The target is D-ribose pyranase from Bacillus cereus, an enzyme that interconverts the ring forms of ribose. The site in question spans a helix, the loop after it and neighbouring strands, where glutamates mingle with hydrophobic side chains.

Target sequence: MKKHGVLNSEIAAVLASLGHTDTIVIADCGLPIPDGVKRIDLAVEIGKPSFLDVLQVVADDMAIEKVTLAEEVINNNAEVNKEIELKLIEPAFEYVSHEQFKEHTKKAKAIIRTGEATPYANVILHAGVIF

The starting design, a 78-residue minibinder with two helices: SPHGLSPEEIRELIRAQRRNIRRQQRLLRRVKAILAAAEAAGPGAAELQEQARAKIADIERAIRSMKHVVGIYQEMLQ

This is the structural model for those sequences.
Amino acid sequence: MKKHGVLNSEIAAVLASLGHTDTIVIADCGLPIPDGVKRIDLAVEIGKPSFLDVLQVVADDMAIEKVTLAEEVINNNAEVNKEIELKLIEPAFEYVSHEQFKEHTKKAKAIIRTGEATPYANVILHAGVIF
Amino acid sequence: SPHGLSPEEIRELIRAQRRNIRRQQRLLRRVKAILAAAEAAGPGAAELQEQARAKIADIERAIRSMKHVVGIYQEMLQ
């Protein structure tokens, strides 16, 4: 068995199918999920699973070249923003308005919904090259 | 403070973002060199030229965004 790996079969399948520049989203429990975008709903109850726990598992199994966040997270959920920036040290970061963030999610290969209830705890992960 | 971060935590974020900006600037130079080589190769490398231009634009946007956020963190320290 691999030392690391995603056990959730829907997430594992999506990660295995990502091409360069494809995106996935990890979302709090309140983010609207657009029609036509694959929904992987992990939420069990408020706070479970947390956004950061899911991010850790996905990031350990995905080559990421860029991360997109809503700029609103900086002032409205500074602790989550800090943990994202300090955890993901190699990808480029791009902050956009929350409205632009929601528009960008329409192109995602999947949106992973967590139980996270703190505001703006959402990220778009841009697939990188595996070399 | 209204954001809940200590000045030391904000300084750590600034240092991390500046390191990342420098990494992205180095990547940008490499991709520009790839584009230059692809342009010299002529129309047989047109797809590579287009991919390199798109990646350059994307890296430039990310660098601008990270620099903007460093400015936000600096304002938080005042």

All structures and binding outcomes here are computed predictions, and none comes from an experiment. Each step makes several substitutions in the best design so far, called the reference.

Q: Step 1 makes A46R, E50A, A62T and H68R in the binder's second helix. A46 and E50 have no steady partner, A62 grazes target A92 and F93, and H68 hydrogen-bonds to target E71. Would this variant lose grip on the target?

A: Yes, its predicted grip loosens, and the reference stays. R68 forms a salt bridge with target E71 and a hydrogen bond to the Y95 backbone, while T62 makes only glancing contact. Binder K55 loses its salt bridge with target E65, which may contribute, but no single substitution can be blamed.

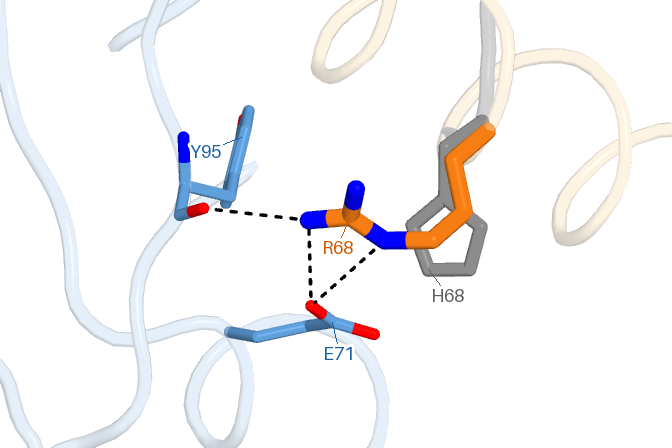
H68R beside target E71 and Y95, with the old side chain gray, the new one orange and target residues blue. Here and below, any dashes link polar atoms that lie close in one sampled model; some don't hold up in repeat predictions, and the text doesn't count them.

Q: Step 2 tries H3N, M66G, H68R and G71L. Binder H3, in a loop, brushes target A78. On the second helix, M66 rests against target A92 and F93, H68 bonds to target E71, and G71 has no partner. Is this change neutral for binding?

A: No, it is predicted to be detrimental and is dropped. R68 again pairs with target E71, but G66 loses the methionine's packing. Glycine may also destabilize the helix.

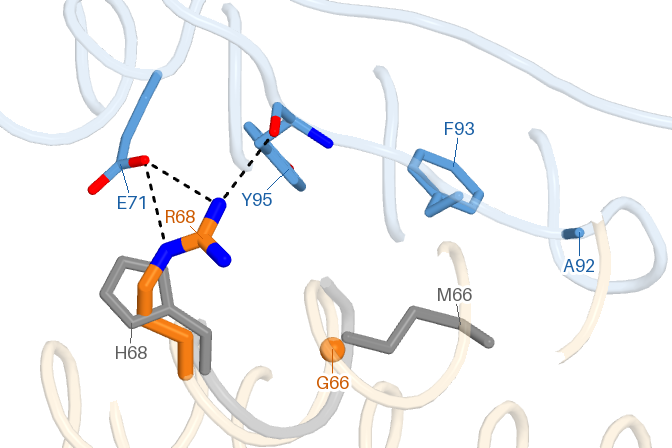
H68R and M66G with target E71, A92, F93 and Y95.

Q: Step 3 brings N20F and Q24N to the first helix and S65A and M76Y to the second. N20 hydrogen-bonds to the target's P91 backbone, and Q24 lies against target A92. S65 meets target E94 and bonds to the Y95 backbone, while M76 skims target I74 and N75. What happens to binding?

A: Predicted binding falls sharply, so the reference stands. The variant cannot be placed reliably, leaving its contacts unknown. Removing the side chains that hydrogen-bond to the target's backbone is a plausible cause.

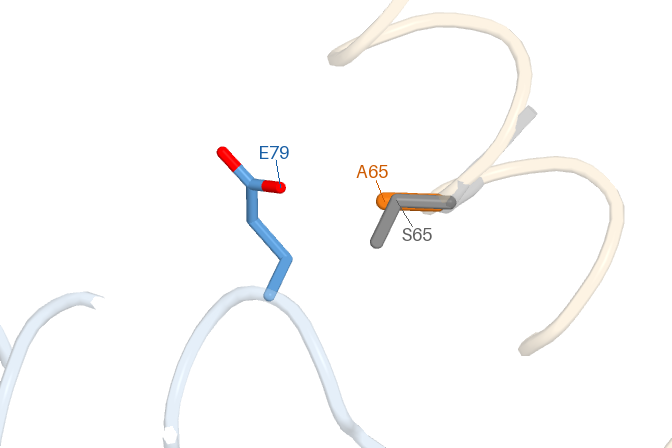
S65A with target E79, the reference superimposed on the variant's pose.

Q: Step 4 combines E9D, N20R and M66A. Binder E9, on the first helix, pairs with target K82 but sits near the like-charged E79. N20 bonds to the target's P91 backbone, and M66 covers target A92 and F93. Does the variant bind more tightly than the reference?

A: Yes, it is predicted to bind more tightly and becomes the reference. R20 hydrogen-bonds to the backbone of target E85, L88, I89 and P91, forms a salt bridge with E85 and lies against F93. The shorter D9 keeps target K82 without crowding E79, while A66 hardly reaches target F93. Arginine suits the carbonyls exposed at a helix end and probably drives the gain, though it is not tested alone.

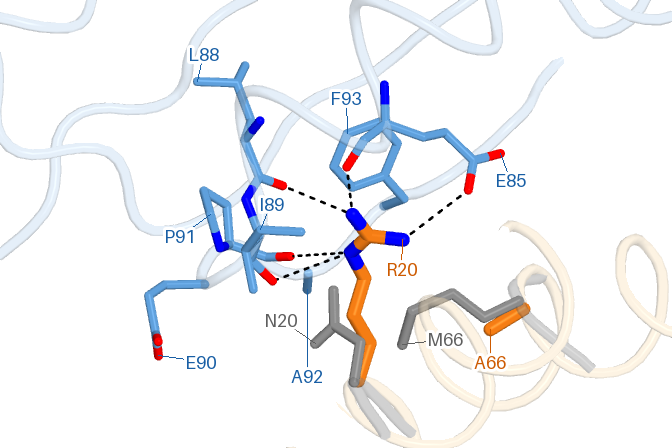
N20R and M66A with target E85 and the stretch from L88 to F93.

Q: Step 5 makes L13Y, R20W, A62N and S65W. Binder L13, on the first helix, nestles against target K82, E85 and L86, and R20 holds the target's loop. A62 grazes target A92 and F93, and S65 meets target E94 and Y95. May we ask whether this is bad news for binding?

A: Yes, the prediction is very bad news, and the variant is discarded. No dependable pose emerges. Tryptophan cannot reproduce arginine's hydrogen bonds, and the larger side chains may not fit.

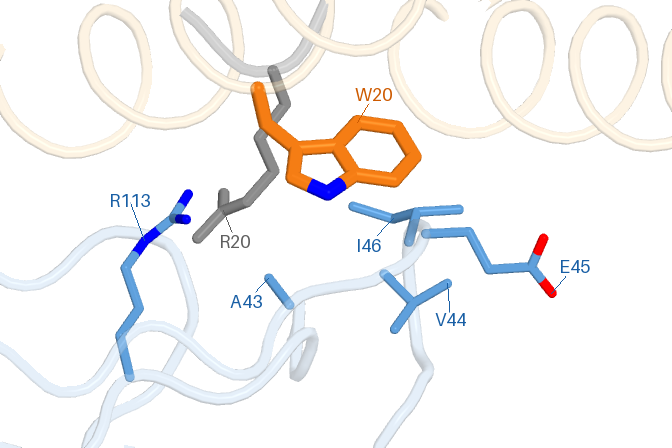
R20W with target A43, V44, E45, I46 and R113, the reference superimposed on the variant's pose.

Q: Step 6 tries A16R, R23I, A62Y and Y73K. On the first helix, A16 brushes target L86 and R23 pairs with target E90. On the second, A62 skims target A92 and F93, and Y73 hydrogen-bonds to target N81 and E85. Does this leave binding intact?

A: No, it severely impairs predicted binding and is not kept. R16 bonds to the target's E85 backbone, Y62 lies along target A92 to F93 and E94, and K73 pairs with target E85. However, I23 loses contact, and binder E12 and L13 come away from target L86. These losses, with that of Y73's hydrogen bonds, may outweigh the new contacts.

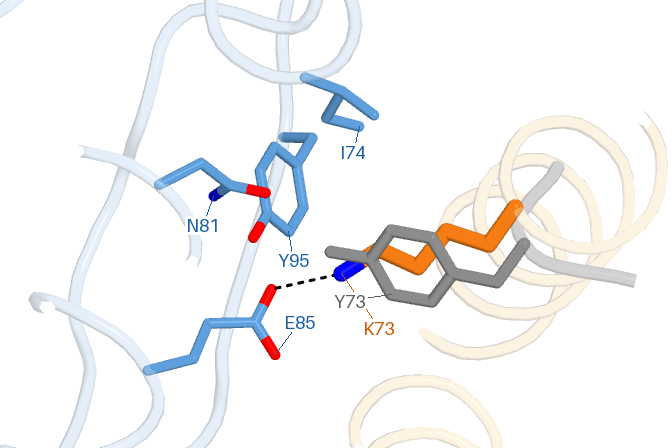
Y73K with target I74, N81, E85 and Y95.

Q: Step 7 introduces E12K, R20I, R61K and S65Y. Binder E12 leans on target L86, R20 holds the target's loop, R61 on the second helix pairs with target E94, and S65 bonds to the target's Y95 backbone. Would this variant lose grip?

A: Yes, its computed grip loosens greatly, and the reference stays. The pose is too uncertain to interpret, but isoleucine has neither the charge nor the side-chain hydrogen-bond donors that R20 uses.

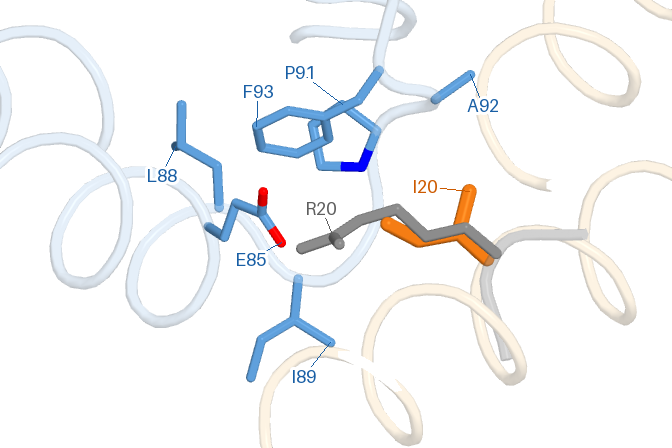
R20I with target E85, L88, I89, P91, A92 and F93.

Q: Step 8 makes Q17M and R18L in the first helix and E60R and H68R in the second. Q17 hydrogen-bonds to target E85 and H68 to target E71, while R18 and E60 have no steady partners. Is this change neutral for binding?

A: Yes, it is predicted to be about neutral and is not carried forward. M17 settles against target F93, and R68 pairs with target E71. Binder R61 loses its salt bridge with target E94, so gains and losses may cancel.

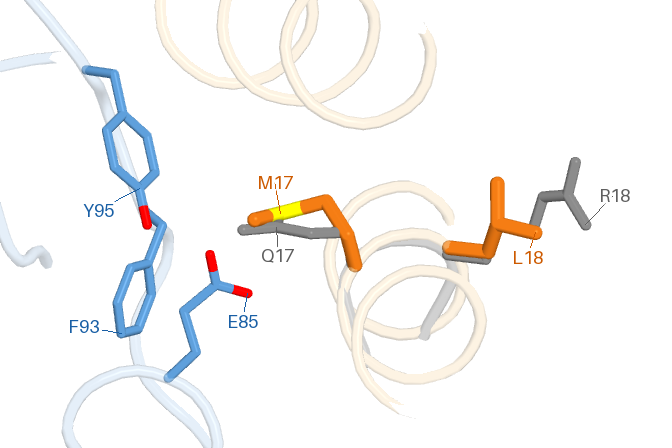
Q17M and R18L with target E85, F93 and Y95.

Q: Step 9 combines H3I, L13R, Q17R and R20K. Binder H3 brushes target A78, L13 rests on the target's helix, and Q17 and R20 both engage target E85, with R20 also holding the loop. What happens to binding?

A: It is expected to drop steeply, and the variant, which has no trustworthy pose, is set aside. Lysine keeps the charge at position 20 but cannot spread hydrogen bonds as arginine does. Placing R13 near target K82 could also be responsible.

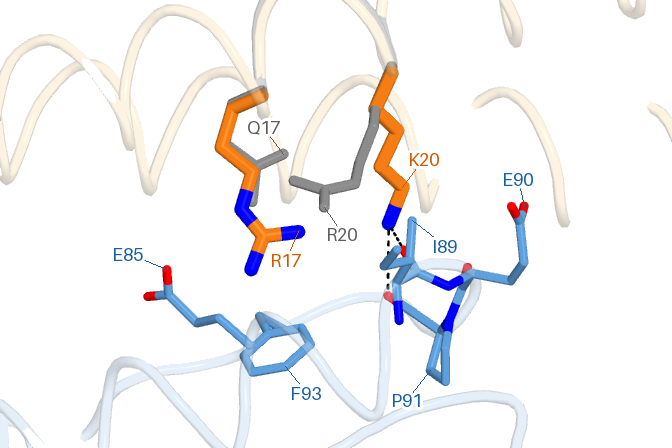
R20K and Q17R with target E85, I89, E90, P91 and F93, the reference superimposed on the variant's pose.

Q: Step 10 tries G4N, R11E, Q17M and H68R. Binder G4, in a loop, and R11, on the first helix, make no lasting contact. Q17 bonds to target E85 and H68 to target E71. Does the variant bind more tightly than the reference?

A: Yes, modelled binding is tighter, and this becomes the reference. M17 lies against target F93, R68 pairs with target E71, and N4 grazes target E79. Step 8 shares Q17M and H68R, but here binder R61 keeps its salt bridge, which may explain the difference.

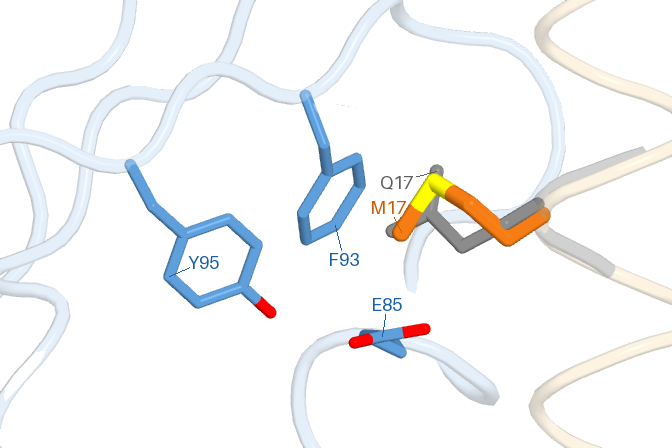
Q17M with target E85, F93 and Y95.

Q: Step 11 makes S1N and A45G in loops and A62V and I72M in the second helix. S1 skims target N75, A45 has no partner, A62 grazes target A92 and F93, and I72 rests on target I74. Might this be bad news for binding?

A: No, the prediction is neither good nor bad, and the reference stays. V62 packs against target E94, and M72 against target E71 and I74. Binder R23 and K55 lose salt bridges, perhaps offsetting the added packing.

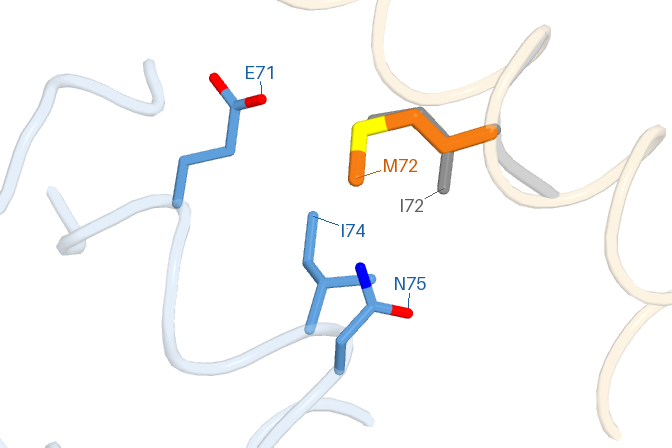
I72M with target E71, I74 and N75.

Q: Step 12 brings S1N, P2H, A16V and A62V. Binder P2, in a loop, has no partner, and the others make only light contact: S1 with target N75, A16 with target L86, and A62 with target A92 and F93. Does this leave binding intact?

A: Yes, and predicted binding improves slightly, making this the reference. V16 reaches target I89 and V62 meets target E94, while N1 and H2 add no contacts. The valines probably fill small gaps left by alanine.

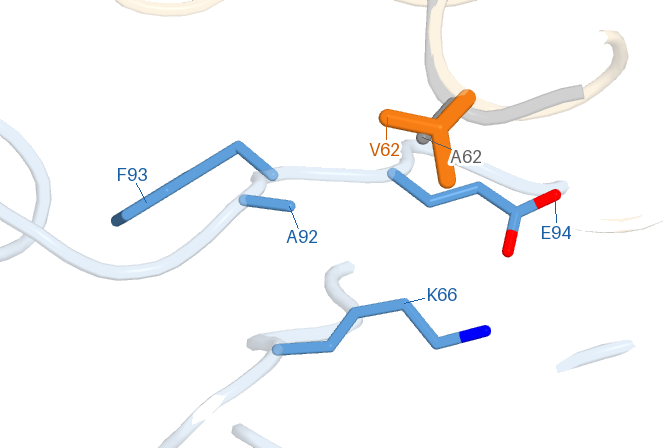
A62V with target K66, A92, F93 and E94.

Q: Step 13 tries L13R, R20F, V62L and Y73K. Binder L13 sits on the target's helix, R20 holds its loop, and V62 touches target E94. Y73 lies against target I74 and bonds to N81 and E85. Would this variant lose grip?

A: Yes, its predicted grip is far looser, and it is rejected. With no credible pose, contacts cannot explain the result, though removing both R20 and Y73 likely strips away key hydrogen bonds around target E85.

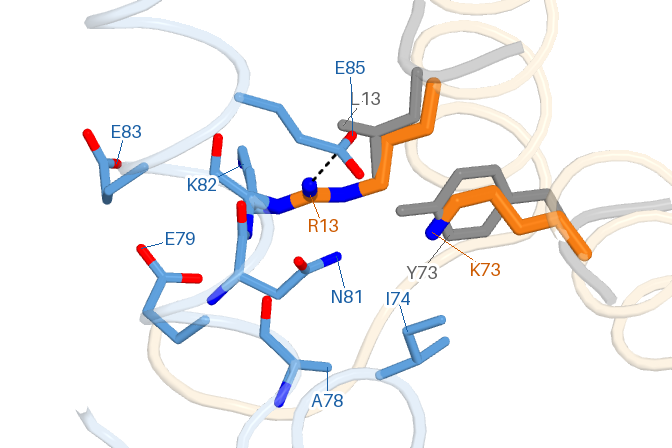
L13R and Y73K with target I74, A78, N81, K82 and E85.

Q: Step 14 makes D58E, E60R and V62T in the second helix. D58 pairs with target K66 near the acidic E94, E60 has no partner, and V62 rests on target E94. Is this change neutral for binding?

A: No, it is computed to be detrimental, and the reference stays. E58 keeps the salt bridge, but T62 only skims the target. Binder M17 loses target F93, and binder R61 loses target E94. That salt bridge also disappears alongside E60R in step 8, so the more polar threonine may not be the sole cause.

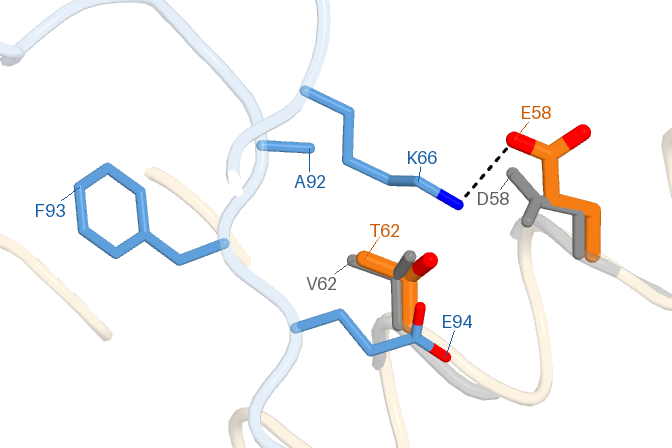
V62T and D58E with target K66, A92, F93 and E94.

The best design comes from step 12, and its predicted binding is far better than the start's. It carries S1N, P2H, G4N, E9D, R11E, A16V, Q17M, N20R, A62V, M66A and H68R.

Final sequence: NHHNLSPEDIEELIRVMRRRIRRQQRLLRRVKAILAAAEAAGPGAAELQEQARAKIADIERVIRSAKRVVGIYQEMLQ

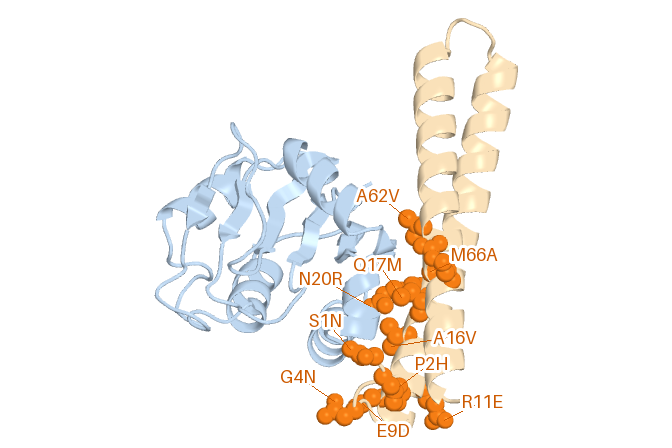
The whole final complex, with the target pale blue, the binder pale orange and side chains that differ from the start as orange spheres.

The predictions favor arginine at binder position 20, engaging target E85 and the loop backbone beyond it. Around it they favor moderately sized hydrophobic side chains: L13 on the target's helix, V16 on target I89, M17 on target F93, V62 on target E94, and V69 and I72 on target I74. Binder Y73 and the small S65 supply hydrogen bonds, while D9, D58, R61 and R68 complement the charges of target K82, K66, E94 and E71, respectively.

The predictions disfavor replacing binder R20, even with lysine, as well as arginine or tyrosine at 13, bulky aromatics at 65, lysine at 73 and threonine at 62. Because the substitutions come in groups, each preference is an inference, especially at 13 and 65, which change only alongside position 20.